Biochemist: The target is shikimate kinase from Bacillales: MKLHIILIGFMGTGKTTVGTIIAETLSRQMVDTDQYLEEKRGKTIPDIFRDEGEARFRDCEHNVLKELIQSPKPLVITTGGGIVLRKDNVKLMQNSGFVVALTASRNALIERLQHDASRPLLQGDLAQRIDRLLTERRNAYDFAHFKVDTTDKTPDEVAQIIVAQCQQHSGVFKDIFRRQ

The starting design is a 67-residue minibinder: MEEKVMKGLVELFKSNKKKRKKNLESQIKQGMTQEEANQLKQYGKEHLSEEDAKEFSAYVDGFHYMI

The two are predicted to dock like this:
Amino acid sequence: MKLHIILIGFMGTGKTTVGTIIAETLSRQMVDTDQYLEEKRGKTIPDIFRDEGEARFRDCEHNVLKELIQSPKPLVITTGGGIVLRKDNVKLMQNSGFVVALTASRNALIERLQHDASRPLLQGDLAQRIDRLLTERRNAYDFAHFKVDTTDKTPDEVAQIIVAQCQQHSGVFKDIFRRQ
Amino acid sequence: MEEKVMKGLVELFKSNKKKRKKNLESQIKQGMTQEEANQLKQYGKEHLSEEDAKEFSAYVDGFHYMI
């Protein structure tokens, strides 16, 4: 049974803001996997990497995802960018929720990320770096049930598109019951 | 990744022990590829003490993973 709404996507696509609006609209709790993990462990993800290593962190991330999807209450789950790199996590998400990928154009990502800049050393190559990162991740989100392009949409508009898609799936379940 | 950028990130890491994590976070969360992360870690291994290189590598991996 697909109880949850799960947002995936590249940084800069607005997952947290959109997730908050969806959760408010549907009267659901929102949980971010990275934040939940850090709260449960009492330490930041980089400190877990330092103290326990990457393999231990990835197991903890998987266990956090398992815990959240087992909630009997419907959640809106926002995810860290790396959670999709483990196939077991992909399977869990597909089986437990409606997975929605938030995307944005190259230029929109560049604009959003350059405005976050403190005066960083990397900013001079931002466009080339975004191009390589998009190429590296180009298929990572293809397992989602929906993709929503955020480029020229407000967070409210994106949230309403996602809510409408979820309601459309609820209608399919109603049709199945009517046939009985 | 250009060597001048990697040198700058290592120097930023070395210059303020108290702010190491925050300084790297602001740079890495701007969109670092896995290949760039690997190059940066190797550069750190070559230019930092063993202890500092371990910490540097862990922060690079941790922040890159959150992207």
């Amino acid at each position: 049974m697909k109880l949850h709404i799960i947002l995936i996507g590249f940084m800069g696509t607005g997952k947290t803001t959109v997730g908050t609006i969806i959760a408010e609209t549907l009267s659901r709790q929102m949980v971010d996997t990275d934040q939940y993990l850090e709260e449960k462990r009492g330490k930041t993800i980089p400190d877990i990497f330092r103290d326990e290593g990457e393999a231990r962190f990835r197991d903890c991330e998987h266990n956090v995802l398992k815990e959240l999807i087992q909630s009997p209450k419907p959640l809106v789950i926002t995810t860290g960018g790396g959670i999709v790199l483990r196939k077991d996590n992909v399977k869990l998400m597909q089986n437990s929720g409606f997975v929605v990928a938030l995307t944005a154009s190259r230029n929109a990502l560049i604009e959003r990320l350059q405005h976050d800049a403190s005066r960083p050393l990397l900013q001079g190559d931002l466009a080339q770096r975004i191009d390589r990162l998009l190429t590296e991740r180009r298929n990572a989100y293809d397992f989602a049930h929906f993709k929503v392009d955020t480029t020229d949409k407000t967070p409210d508009e994106v949230a309403q598109i996602i809510v409408a898609q979820c309601q459309q799936h609820s209608g399919v379940f109603k049709d199945i019951f009517r046939r009985q | 990744m250009e060597e001048k950028v990697m040198k700058g990130l290592v120097e930023l890491f070395k210059s303020n022990k108290k702010k190491r994590k925050k300084n790297l976070e602001s740079q890495i969360k701007q969109g670092m590829t896995q290949e760039e992360a690997n190059q940066l870690k190797q550069y750190g291994k070559e230019h930092l003490s063993e202890e500092d290189a371990k910490e540097f590598s862990a922060y690079v991996d941790g922040f890159h993973y959150m992207i």

Where do they meet?

Structural biologist: Binder helix 4 lies against the target's Ile45, Pro46, Phe49 and Arg50 and reaches the glycine loop around Gly82. Binder helices 1 to 3 meet the target's Leu121, Leu122, Arg129 and their neighbors. All structures and binding effects here are model predictions, and experiments might show otherwise.

Biochemist: Each step changes the best design so far, the baseline. What does I28M do?

Structural biologist: It is predicted to bind more weakly. Binder Ile28, in helix 2, only grazes target Leu122, and the methionine variant cannot be placed reliably. So faint a contact doesn't explain the loss.

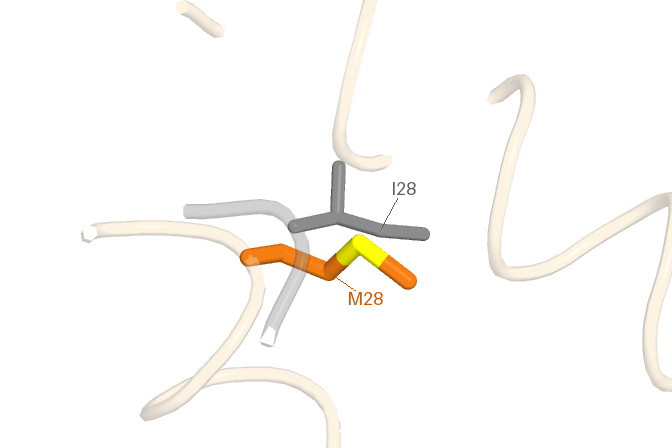
I28M, with no target residue near enough to draw; close-ups show old side chains in gray, new ones in orange and target residues in blue. Dashes in these pictures mark polar contacts in a single prediction; the text follows the consensus of the predictions, so the two can differ.

Biochemist: And Y59R, in helix 4?

Structural biologist: Predicted binding weakens, and the pose becomes uncertain. Binder Tyr59 rests against target Pro46 and hydrogen-bonds to Asp47 and Arg50. Arginine lacks the ring and may be repelled by Arg50.

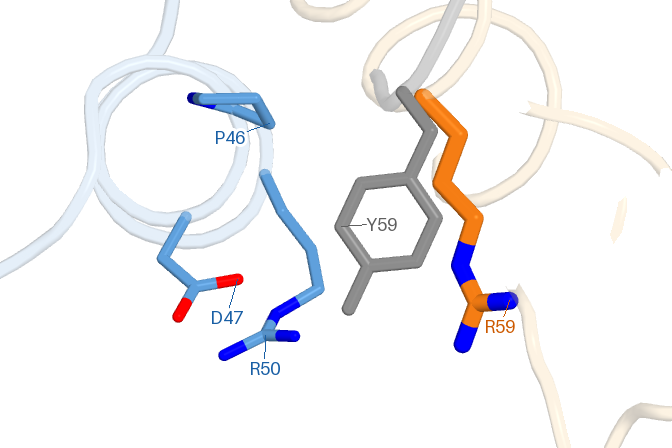
Y59R beside target Pro46, Asp47 and Arg50.

Biochemist: What about Q34N, A58I and Y65K together?

Structural biologist: That variant is expected to bind more weakly, with no dependable pose. Binder Gln34 skims target Glu136, Ala58 touches Phe49 and Arg50, and Tyr65 nestles among Phe49, Phe57, Arg58 and Gly82 while hydrogen-bonding to Glu61. Losing that ring looks costly, but the swaps can't be separated.

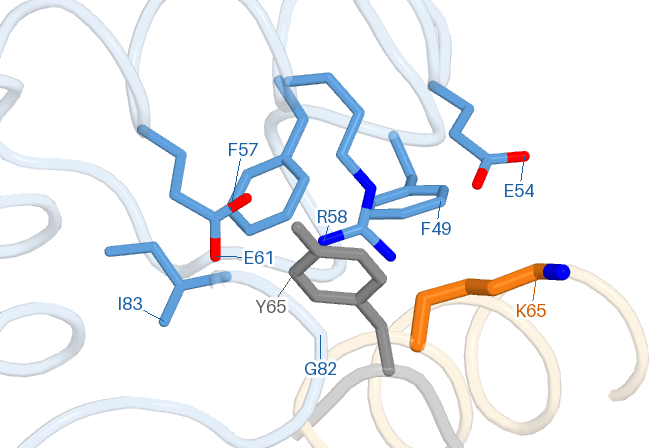
Y65K among target Phe49, Phe57, Arg58, Glu61 and Gly82.

Biochemist: Suppose we combine A58Q, Y59N and I67D?

Structural biologist: The prediction is weaker binding, without a clear placement. Binder Ala58 grows beside target Phe49, Tyr59 loses the ring that meets Pro46, and terminal Ile67 becomes charged beside Met11. Any of these could contribute.

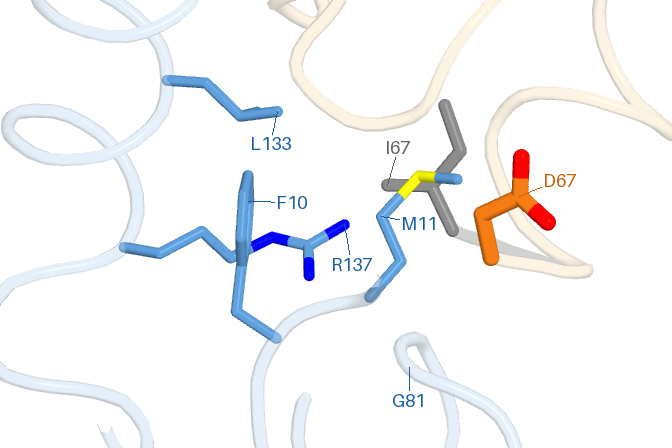
I67D, laid onto the earlier design's pose, near target Phe10 and Met11.

Biochemist: How does Q30N fare, in the loop after helix 2?

Structural biologist: Predicted binding is about unchanged, so the baseline stays. Binder Gln30 touches target Ala117, whereas the asparagine's backbone hydrogen-bonds to Arg129. Binder Lys21 meanwhile loses its bond to target Thr44, so gains and losses may cancel.

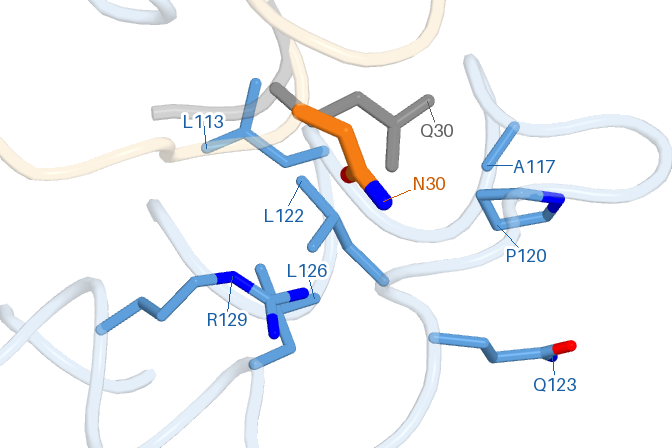
Q30N near target Ala117 and Arg129.

Biochemist: And K21F, in helix 2?

Structural biologist: It is predicted to bind more weakly, and its position is unresolved. Binder Lys21 hydrogen-bonds to target Thr44 and forms a salt bridge with Asp47. Phenylalanine's side chain can do neither.

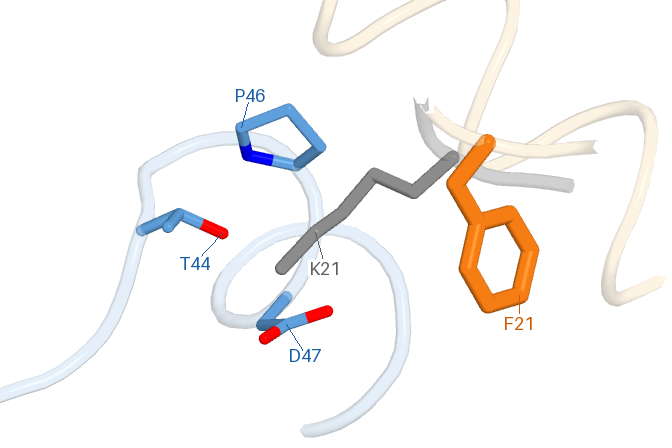
K21F beside target Thr44, Pro46 and Asp47.

Biochemist: What happens with S26K, in the same helix?

Structural biologist: This one is predicted to bind more tightly and becomes the baseline. Binder Ser26 brushes target Ser118, and the lysine finds no lasting partner. Elsewhere, binder Glu55 now meets target Arg50 and binder Ile67 meets target Phe10, so the benefit may be indirect.

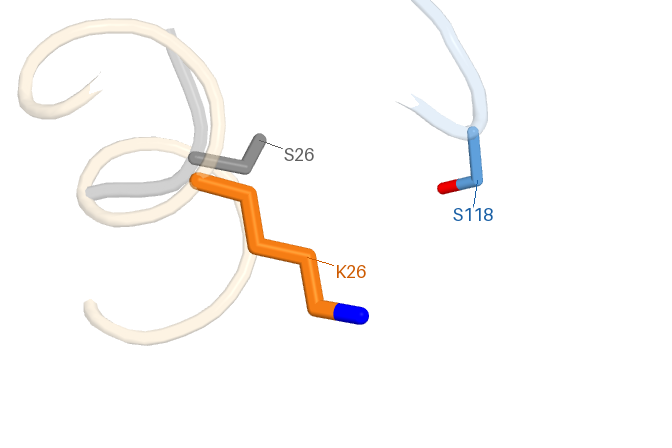
S26K near target Ser118.

Biochemist: Next is G31W, in the loop.

Structural biologist: Far weaker binding is predicted, with no trustworthy pose. Binder Gly31 hydrogen-bonds through its backbone to target Arg129. Tryptophan probably crowds that approach or disfavors a turn that glycine allows.

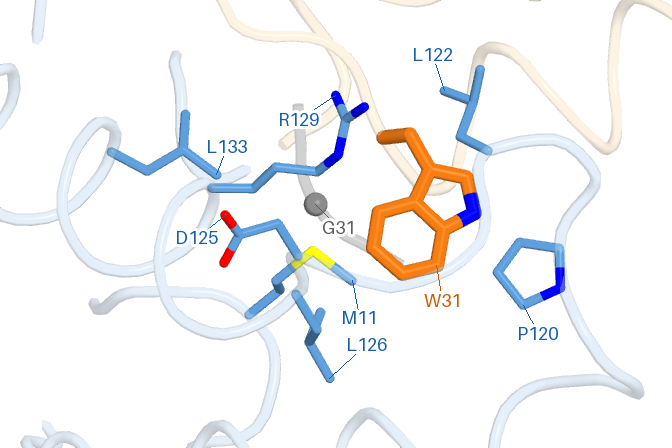
G31W near target Leu126, Arg129 and Leu133.

Biochemist: And G62A, in helix 4?

Structural biologist: It is predicted to bind far more tightly, and we carry it forward. Binder Gly62 hardly reaches target Ile45, Pro46 and Phe49, while alanine sits against them all. Binder Lys21 also gains contact with Pro46. The methyl likely fills a hydrophobic gap, and alanine favors a helix more than glycine does.

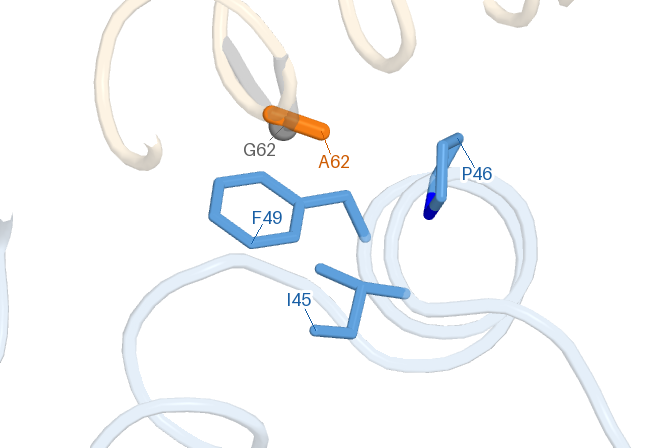
G62A beside target Ile45, Pro46 and Phe49.

Biochemist: What does K21V do on this baseline?

Structural biologist: The model has it binding more weakly. Valine keeps the contact with target Pro46 but loses the bonds to Thr44 and Asp47. Nonpolar contact alone seems a poor substitute for lysine's charged tip.

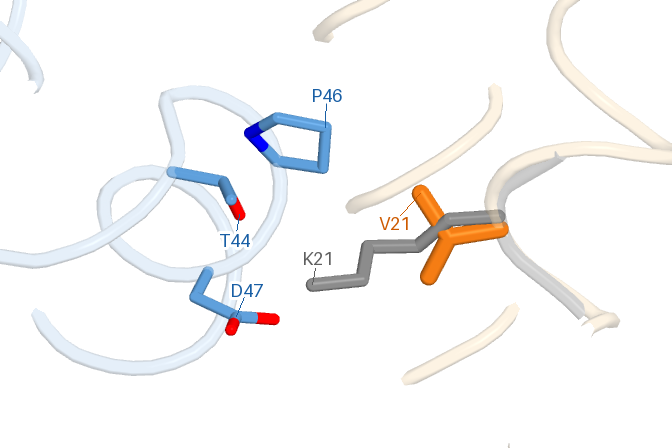
K21V beside target Thr44, Pro46 and Asp47.

Biochemist: How about F63Q, in helix 4?

Structural biologist: Predicted binding is much weaker, and no pose is convincing. Binder Phe63 lies against target Pro46. Aromatic rings pair well with proline, and polar glutamine probably covers it poorly.

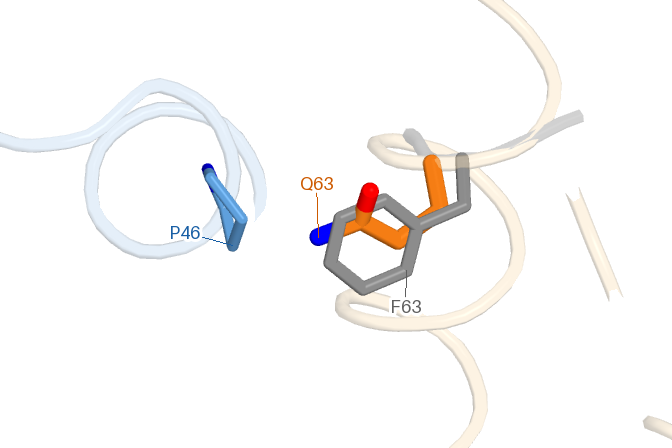
F63Q beside target Pro46.

Biochemist: And A58T?

Structural biologist: It is expected to bind far more weakly. Threonine still touches target Phe49 and Arg50, but binder Glu55 loses its salt bridge to Arg50, and binder Gln27 leaves target Pro120. Binder Leu12 does gain target Leu121. The larger, branched side chain may nudge helix 4 out of place.

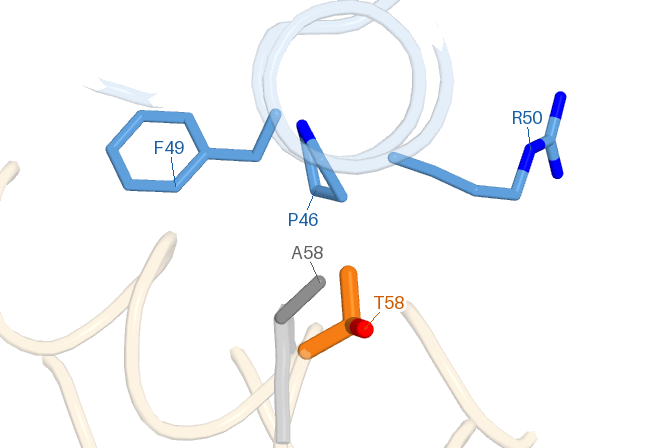
A58T beside target Pro46, Phe49 and Arg50.

Biochemist: What comes of K21H, Q30Y and E36H together?

Structural biologist: Much weaker binding is predicted. Binder His21 retains only target Pro46, losing Thr44 and Asp47. Binder Tyr30 trades target Ser118 and Pro120 for Leu113, Asp116 and Arg119. In helix 3, binder His36 touches target Arg129 without glutamate's salt bridge. The lost charge pairs may matter, though no swap is isolated.

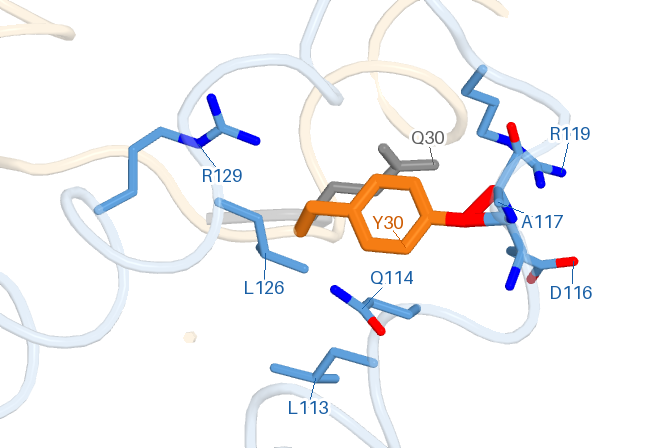
Q30Y near target Leu113, Asp116 and Arg119.

Biochemist: And I67Q, at the binder's tail?

Structural biologist: The variant is predicted to bind more tightly and becomes the baseline. Glutamine keeps the contact and backbone hydrogen bond with target Met11 but gives up Phe10. Binder Val5 gains target Leu122, while binder Gly31 and Gln34 lose their backbone bonds to target Arg129 and Glu136. These contacts don't readily explain the gain.

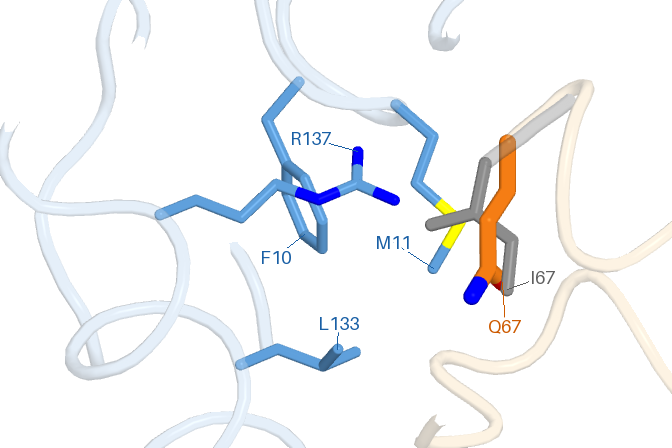
I67Q near target Phe10 and Met11.

Biochemist: What does K21V do with Gln67 in place?

Structural biologist: Here it is predicted to bind far more weakly. Binder Lys21 engages target Thr44, Pro46 and Asp47, but valine holds none of them consistently. It is probably too short, and it has no charge to offer Asp47.

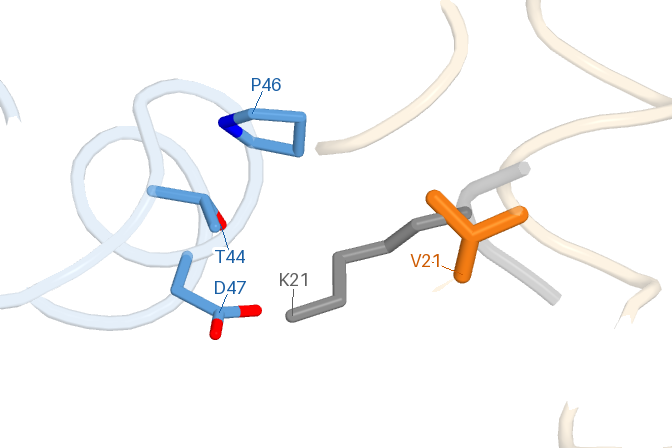
K21V near target Thr44, Pro46 and Asp47.

Biochemist: And A58R?

Structural biologist: Predicted binding weakens sharply. The arginine keeps target Phe49 and Arg50, reaches Gly53 and hydrogen-bonds to Arg50's backbone. Yet binder Glu55 loses its salt bridge to target Arg50, and binder Tyr59 its bond to target Asp47. As with threonine, extra bulk seems to disturb the neighbors.

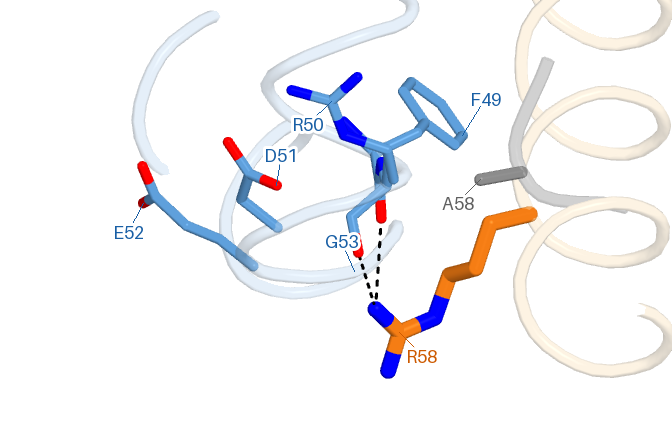
A58R beside target Phe49, Arg50 and Gly53.

Biochemist: How do Q27N, E55D and Y65E fare together?

Structural biologist: They are predicted to make it bind far more weakly. Binder Asn27 touches target Leu122 but loses glutamine's bonds to the Arg119 and Leu121 backbone. The shorter binder Asp55 forms no salt bridge with target Arg50. Binder Glu65 pairs with target Arg58, but abandons Phe57, Glu61, Gly82 and Leu85 and sits near the like-charged Glu54. All three could share the blame.

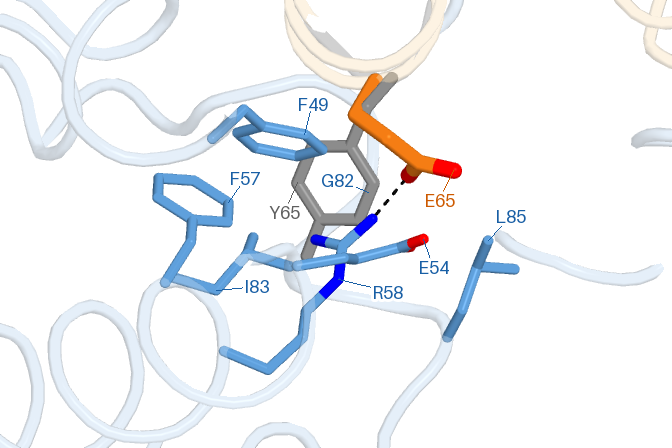
Y65E among target Phe49, Glu54, Phe57, Arg58 and Gly82.

Biochemist: And E25K, I28L and D61T?

Structural biologist: Together they are predicted to bind more tightly, giving a new baseline. Binder position 25 has no lasting contact either way, and Leu28, like isoleucine, just grazes target Leu122. Binder Thr61 keeps target Phe49 while removing a negative charge near Glu54. Binder Lys29, Gln30 and Gly31 also gain contacts with target Asp116, Leu126 and Arg129, respectively, though binder Gln67 loosens from target Met11. Relieved repulsion is plausible, but no single swap can take the credit.

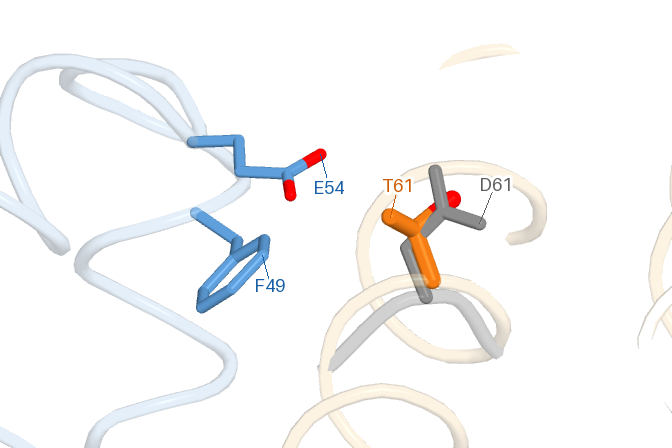
D61T beside target Phe49 and Glu54.

Biochemist: Which design comes out best overall?

Structural biologist: That one, carrying E25K, S26K, I28L, D61T, G62A and I67Q. It is predicted to bind far more tightly than the start, and its interface is modelled with confidence. Its sequence is: MEEKVMKGLVELFKSNKKKRKKNLKKQLKQGMTQEEANQLKQYGKEHLSEEDAKEFSAYVTAFHYMQ

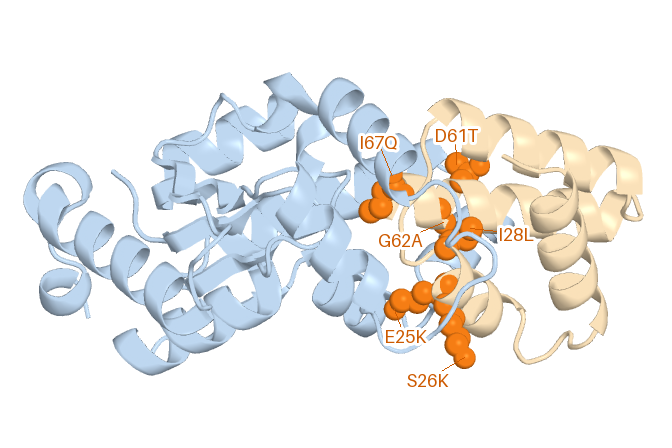
The final complex, with the target pale blue, the binder pale orange and side chains that differ from the start as orange spheres.

Biochemist: So what does this target want from a binder?

Structural biologist: The predictions favor a close fit of helix 4 over target Ile45, Pro46 and Phe49. That means alanine at binder positions 58 and 62, with aromatic Tyr59 and Phe63 against Pro46. Binder Tyr65 is extensively engaged between target Phe49, Glu61 and Gly82, though it is only ever swapped alongside other residues.

Around that core, they favor binder Lys21 paired with target Asp47, and glycine at binder position 31 beside target Arg129. The best design also retains salt bridges from binder Glu55 to target Arg50 and binder Glu36 to target Arg129. Lysine suits binder position 26 and glutamine position 67, for less clear reasons.

They disfavor bulk at binder positions 31 and 58, losing the rings at 59 or 63, and an uncharged residue at 21. More tentatively, they argue against acidic side chains near target Glu54.